Designing a nanobody against bacterial ribosomal protein bS18

The starting design is a 117-residue nanobody (VHH), modelled against a mostly helical patch of the bacterial small ribosomal subunit protein bS18. Every structure and binding effect described here is a computer prediction, not a measurement.

Target: MKKRRRCRFCKNKVDDIDYKDTSLLKGFINERGKILSSRITKLCSFHQRRLTQAIKRAREIALLPYEIK

Starting design: QVQLAESGGGLVQPGGSLRLSCSASGGTSGIFRMGWYRQAPGKQRELVASILLMISGKTNYADSVKGRFTISRDNVEKRVYLEMNNLKPEDTAVYYCNAESVFGEYWGQGTQVTVSS

Backbone model:
């Protein structure tokens, strides 16, 4: 019934994405600081949401850059 | 692109120990898992051990190596180690470093481990 593929984080039992994992998080923003969409990351909605939250928290304490417009 | 550099393979007698090392260089942001696979002649490549490069640091081991092999990581770099103790002839294989990101997998060239009298 369900046709959703498990994303790479699901397959690896990644339960949480911590804003302090900045080396990992940097891989999910582009050169302009934009957070990559799930179409590009191929993450499921659960992990994409957790990723976005972690990046936004990291931005608030200056660990990661905001988007350049 | 990501490049994986392996070291530490060789010839060892049964009961001996080896320590493998693998480091990732290049565009390593986004790598969230590294680990080791092995392939013996005539057999399929199989997972040996993996570790998440995240604060959780969760590990996974093949049943055949539990209690004998230990995977660990560098605290700040994309580097992992495989400590192999009480080696057996059945552990003879080419050992490959593997790194995984959401964009793809990366593999080392492999290092030979031979356990023989």
């Amino acid at each position: 019934m369900k046709k959703r593929r498990r994303c790479r984080f699901c397959k690896n039992k990644v339960d949480d994405i911590d804003y302090k994992d900045t080396s990992l998080l940097k891989g999910f923003i582009n050169e302009r600081g934009k957070i990559l969409s799930s179409r590009i990351t191929k993450l499921c909605s659960f992990h994409q949401r957790r990723l976005t939250q972690a990046i936004k928290r990291a931005r608030e304490i200056a660990l990661l850059p905001y988007e350049i417009k | 692109q990501v490049q994986l550099a392996e070291s530490g393979g060789g010839l060892v007698q049964p009961g001996g120990s080896l320590r493998l090392s693998c480091s990732a260089s290049g565009g390593t942001s986004g790598i969230f898992r590294m680990g080791w696979y092995r392939q013996a002649p005539g057999k399929q490549r199989e997972l040996v051990a993996s570790i998440l490069l995240m604060i959780s640091g969760k590990t996974n081991y093949a049943d055949s190596v539990k209690g004998r092999f230990t995977i660990s990581r560098d605290n700040v770099e994309k580097r992992v180690y495989l400590e192999m103790n009480n080696l057996k002839p059945e552990d003879t294989a080419v050992y490959y470093c593997n790194a995984e990101s959401v964009f793809g997998e990366y593999w080392g060239q492999g290092t030979q481990v031979t356990v023989s009298s």

Numbering runs sequentially along each chain, with no antibody scheme. In the binder's CDR1 loop, S29 rests on target K26, F32 on target R8, F9 and N12, and R33 hydrogen-bonds to target N12. In CDR2, M54 covers target V14, I17 and L24, I55 lies against target D18, K20 and D21, and K58 pairs with target D15. In CDR3, E100 forms a salt bridge with target R8, V102 sits against target F9, F28 and L43, and F103 touches target L36.

Each variant is built on and compared with the baseline, the best design so far. All replacements are in the binder.

1. Q: What does F32->Y + L52->M + G104->D do to affinity? A: It lowers predicted affinity. Y32 gains a hydrogen bond to target N12 and reaches target V14 and L24, but leaves target R8, while binder R33 loses its own bond to N12. Position 52 moves from target V14 to N12. The new hydroxyl may simply exchange one bond for another.

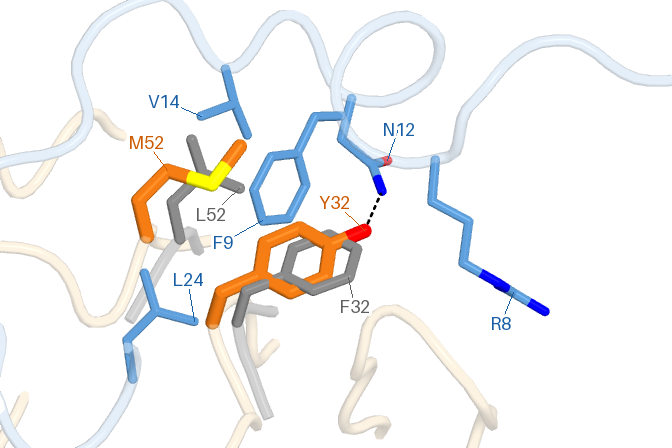
F32->Y and L52->M near target R8, F9, N12 and V14, with old side chains gray, new ones orange and target residues blue. In every panel, a dashed line is a polar contact in that particular model; a bond that most other predictions lack is treated as absent in the text.

2. Q: In short, what is the expected effect of I55->N + V102->W? A: It is expected to diminish binding sharply. No reliable pose emerges, so the new contacts are unknown. Tryptophan may be too large for valine's place among target F9, F28 and L43, though N55 could also contribute.

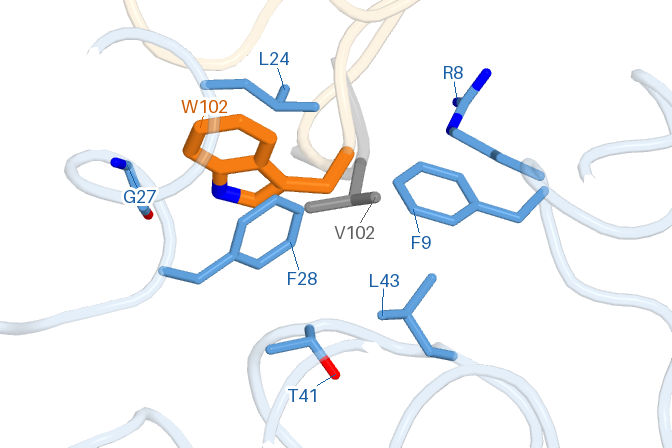
V102->W near target F9, F28 and L43.

3. Q: Does I55->V + S101->P + E105->M strengthen or weaken the complex? A: Neither, by prediction, so the baseline stays. V55 gives up target K20, but the backbone hydrogen bonds from position 55 to target D21 and from position 101 to target R8 survive. Such bonds need no particular side chain, which may explain the tolerance.

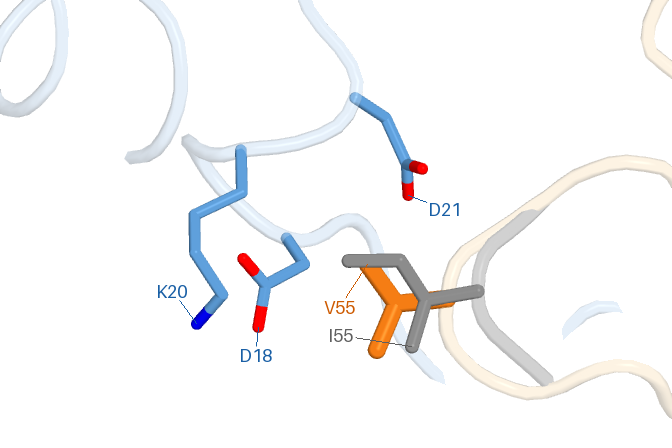
I55->V near target D18, K20 and D21.

4. Q: Is G30->K + F32->M + R33->I worth making? A: Probably not; binding is predicted to fall. M32 moves to target L24 and F28, while I33 takes over target F9 and N12 without arginine's hydrogen bond. The pose shifts, and binder M54 loses target V14 and I17. Rebuilding CDR1 this way seems to unsettle CDR2.

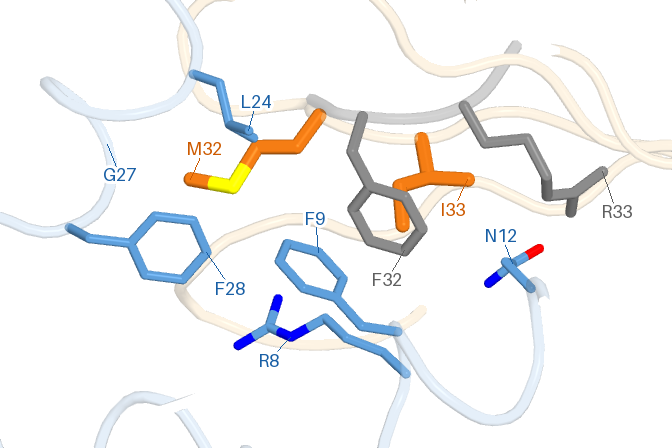
F32->M and R33->I near target F9, N12, L24 and F28.

5. Q: What does G30->H + E100->Y + S101->D do to affinity? A: Predicted affinity drops. H30 gains a hydrogen bond to the backbone of target G27. However, uncharged Y100 lies against target N12 in place of the salt bridge to target R8, and position 101 loses its backbone bond to R8. The looser hold on that arginine is a plausible cause.

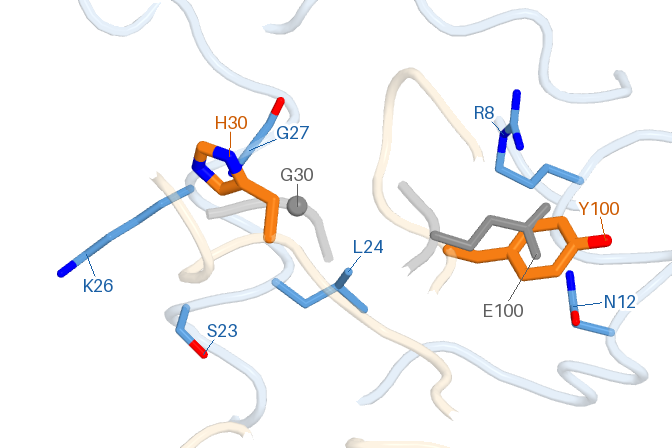
G30->H and E100->Y near target R8, N12 and G27.

6. Q: What effect is expected from L52->R + I55->R? A: A large loss of binding is expected, and the model cannot place the binder with confidence. L52 lies against target V14 in the baseline, a hydrophobic contact that may suit a long, charged arginine poorly. The two replacements are not separated here.

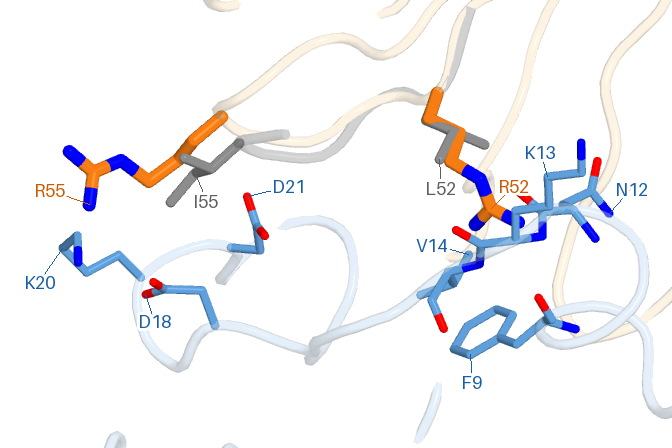
L52->R and I55->R, laid onto the earlier design's pose, near target V14, D18, K20 and D21.

7. Q: Does S29->T + G104->A strengthen or weaken the complex? A: It strengthens the modelled complex and becomes the baseline. T29 rests on target K26 as serine does, and A104, like glycine, only grazes target R8. The contacts do not explain the gain, though the added methyl groups might steady the loops.

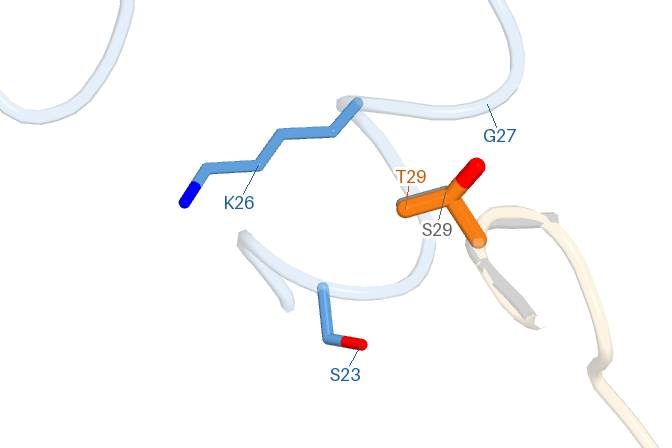
S29->T near target S23, K26 and G27.

8. Q: Would T29->G + F32->I + S101->G be worthwhile? A: Not for binding; no real change is expected, and the baseline stays. G29 lets go of target K26 and G101 loses the backbone bond to target R8. I32 keeps phenylalanine's contacts with target R8, F9 and N12, suggesting that a nonaromatic hydrophobic group can serve there.

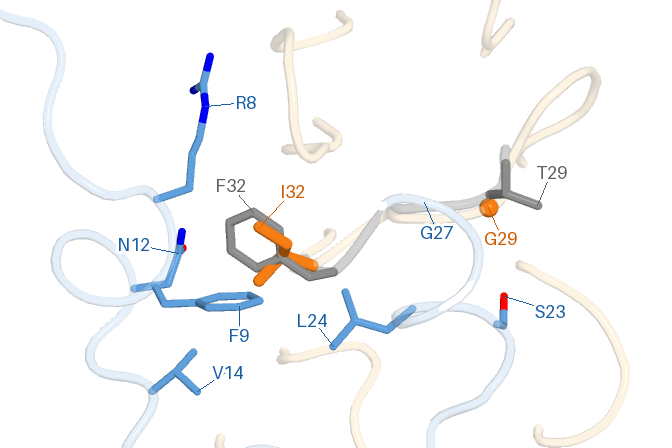
F32->I and T29->G near target R8, F9, N12 and S23.

9. Q: What does T29->F + I55->S + S101->D do to affinity? A: It raises predicted affinity, and all three replacements carry forward. S55 keeps the backbone bond to target D21 and adds hydrogen bonds to target D18 and D21, whose carboxylates suit a small hydroxyl donor. F29 spans target S23 and K26, and binder N75 bonds to S23 through a backbone group. These gains may outweigh the backbone bond to target R8 that D101 gives up.

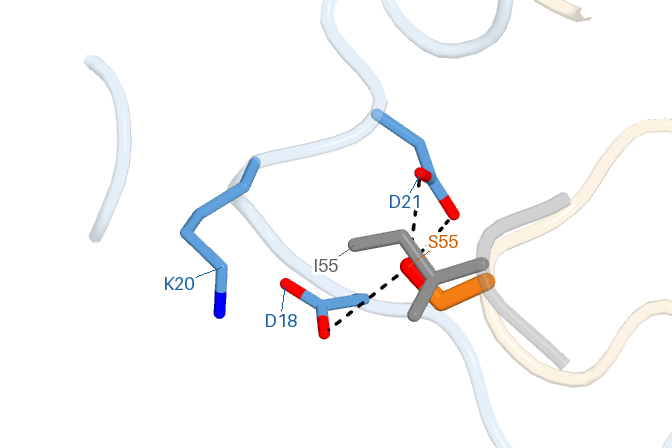
I55->S near target D18, K20 and D21.

10. Q: Briefly, what should G30->L + E100->M + F103->A do to binding? A: It is expected to diminish binding greatly. In this baseline, E100 pairs with target R8 and hydrogen-bonds to target N12, and methionine can do neither. A103 loses the contact that F103 now makes with target I40. L30 presses on target G27 and F28, while binder F29 slips off target S23 and K26. Any of these could be costly.

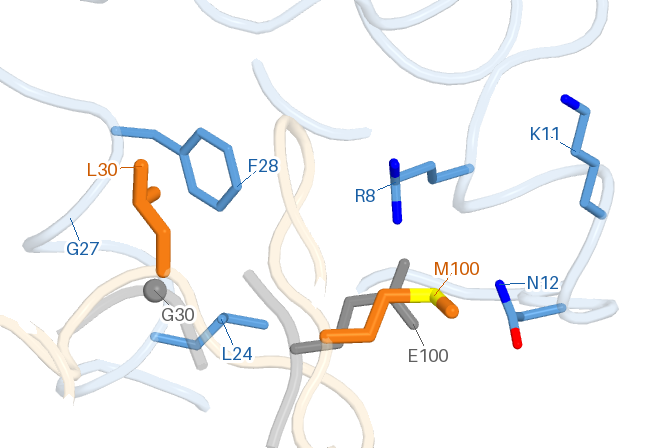
E100->M and G30->L near target R8, N12, G27 and F28.

11. Q: Does S55->R + E105->K strengthen or weaken the complex? A: It is predicted to do neither, and the baseline stays. R55 keeps the backbone bond to target D21 but loses serine's other bonds and brings positive charge near target K20. K105 loses a salt bridge to target K11. The contacts leave the steady result unexplained, but it casts more suspicion on R52 in variant 6.

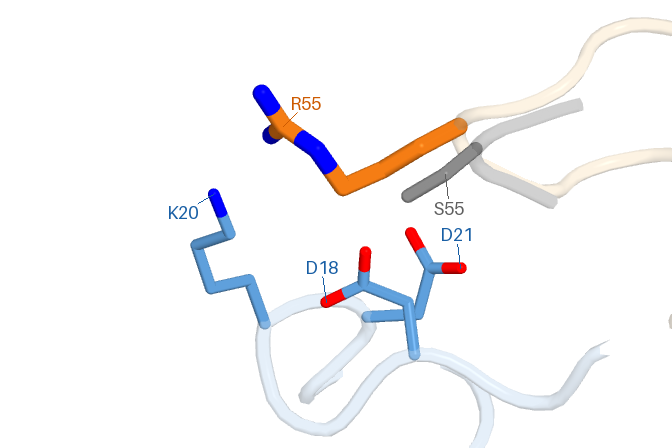
S55->R near target D18, K20 and D21.

12. Q: Is F29->I + F32->Y + F103->M worth trying? A: Probably not; predicted binding falls steeply. I29 keeps target K26 but loses target S23, and M103 only brushes target I40. Y32 again leaves target R8 and bonds to target N12. Both variants that remove the ring at position 103 fare very poorly, although neither isolates it.

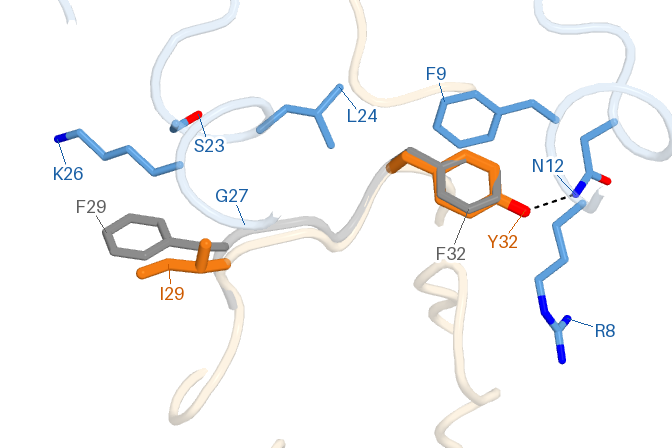
F32->Y and F29->I near target R8, N12, S23 and K26.

13. Q: What does F29->D + F32->Y + D101->W do to affinity? A: It lowers computed affinity. D29 hydrogen-bonds to target S23 and stays on target K26, while W101 makes little contact. Y32 once more leaves target R8 and bonds to target N12, and this time binder E100 loses its bond to N12. The hydroxyl may compete with neighboring binder residues for that asparagine.

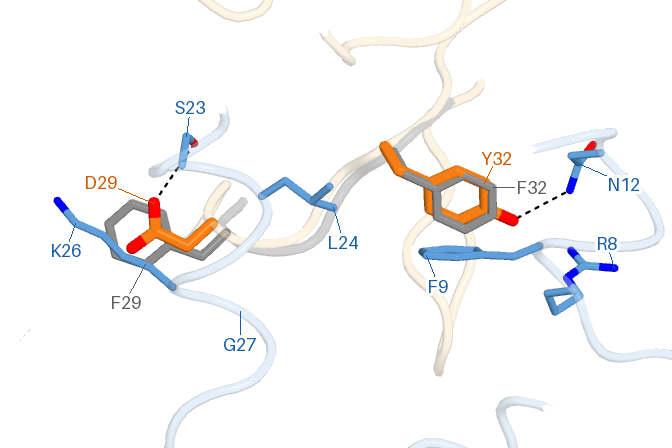
F32->Y and F29->D near target R8, N12, S23 and K26.

14. Q: What is the expected effect of F29->Y + G30->A + V102->F? A: Binding is expected to be much weaker. F102 keeps target F28 and reaches target T41, but loses target F9 and L43. Y29 leaves target S23 and K26, A30 presses on target L24, G27 and F28, and binder F103 loses target I40. Extra bulk at positions 30 and 102 may prevent close seating.

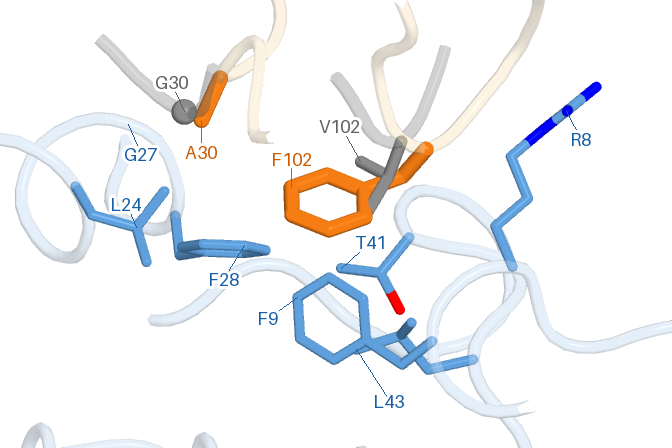
V102->F and G30->A near target F9, G27, F28 and L43.

15. Q: Does S55->Y + D101->Y strengthen or weaken the complex? A: It greatly weakens the modelled complex. Y55 lies against target D18 and K20 and keeps the backbone bond to target D21, but serine's other hydrogen bonds vanish. Y101 regains the backbone bond to target R8, while binder V102 loses target L43. A rigid ring may fit poorly at position 55, where flexible arginine is tolerated.

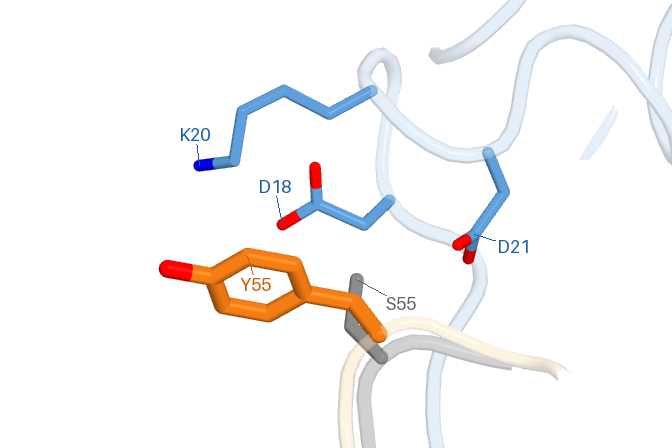
S55->Y near target D18, K20 and D21.

16. Q: Would F29->L + S55->Y + D101->A pay off? A: Probably not; a large fall in binding is predicted. L29 preserves the contacts with target S23 and K26, and A101 makes the backbone bond to target R8. Y55 again lacks serine's side-chain bonds to target D18 and D21. Its recurrence makes it the likeliest cause, though both variants also remove D101.

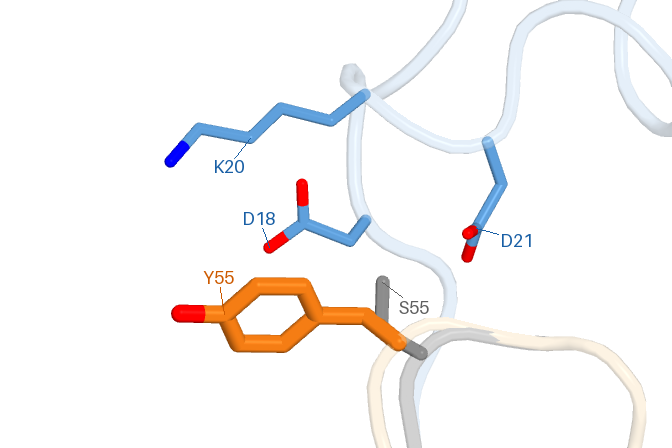
S55->Y beside target D18, K20 and D21.

17. Q: What does F32->W + R33->N + E105->Q do to affinity? A: Predicted affinity goes down. W32 keeps phenylalanine's contacts and adds target L24, and N33 still bonds to target N12. But Q105 loses the salt bridge to target K11, and binder M54 leaves target I17. Since variant 11 loses that bridge without predicted harm, crowding by the larger ring is one possible explanation.

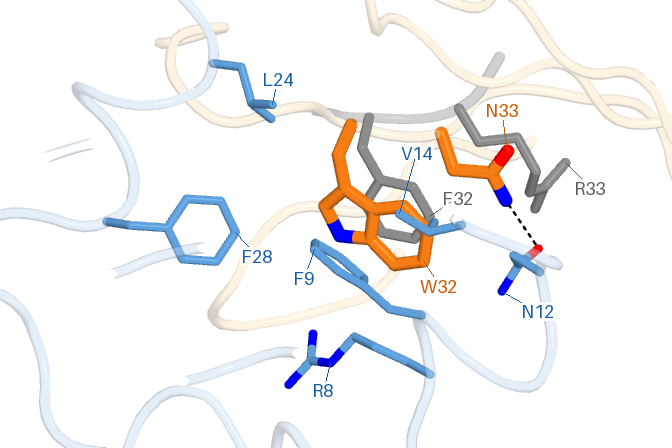
F32->W and R33->N near target R8, F9, N12 and L24.

18. Q: What should F29->D + I31->L + D101->N do to binding? A: It is expected to enhance binding, and becomes the baseline. D29 stays on target K26, where a negative charge is plausible, although no salt bridge is seen. Target S23 gains hydrogen bonds with the backbone of binder G30 and with framework K78, replacing its bond with binder N75. L31 and N101, like their predecessors, hardly meet the target. The S23 bonds also appear in variant 13, so they alone do not ensure a gain.

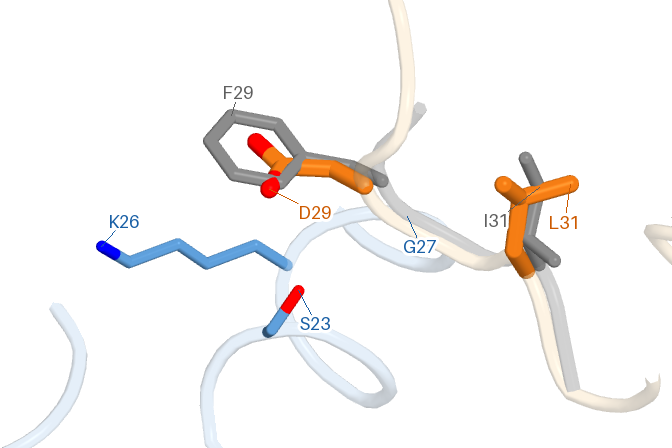
F29->D and I31->L near target S23, K26 and G27.

Variant 18 is the best design overall, with a confidently modelled interface and far better predicted binding than the start. Its net replacements are S29->D + I31->L + I55->S + S101->N + G104->A.

Final design: QVQLAESGGGLVQPGGSLRLSCSASGGTDGLFRMGWYRQAPGKQRELVASILLMSSGKTNYADSVKGRFTISRDNVEKRVYLEMNNLKPEDTAVYYCNAENVFAEYWGQGTQVTVSS

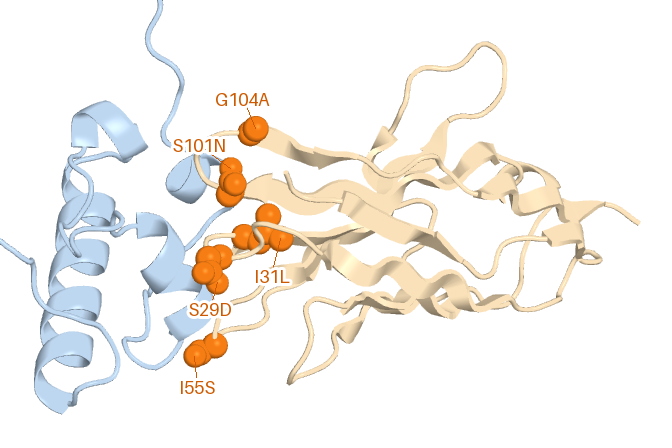
The whole final complex, with the target pale blue, the binder pale orange and side chains that differ from the start as orange spheres.

Because replacements always come in groups, what this target wants is inferred from patterns. The predictions favor a hydrophobic core in the binder: phenylalanine, or perhaps isoleucine, at position 32 against target R8, F9 and N12, compact V102 against target F9, F28 and L43, and F103 on target I40. M54, never varied, covers target V14, I17 and L24.

Around that core, they favor acidic E100 facing target R8, a small hydrogen-bond donor at position 55 for target D18 and D21, and glycine at position 30, close to target S23. Binder R33, K58 and K78 supply polar contacts with target N12, D15 and S23 respectively. Positions 29 and 101 accept varied side chains, with aspartate and asparagine in the best design.

The predictions argue against any side chain at binder position 30, tyrosine or tryptophan at 32, tyrosine at 55, aromatic bulk at 102, and removing the charge at 100 or the ring at 103. Arginine at 52 is also suspect.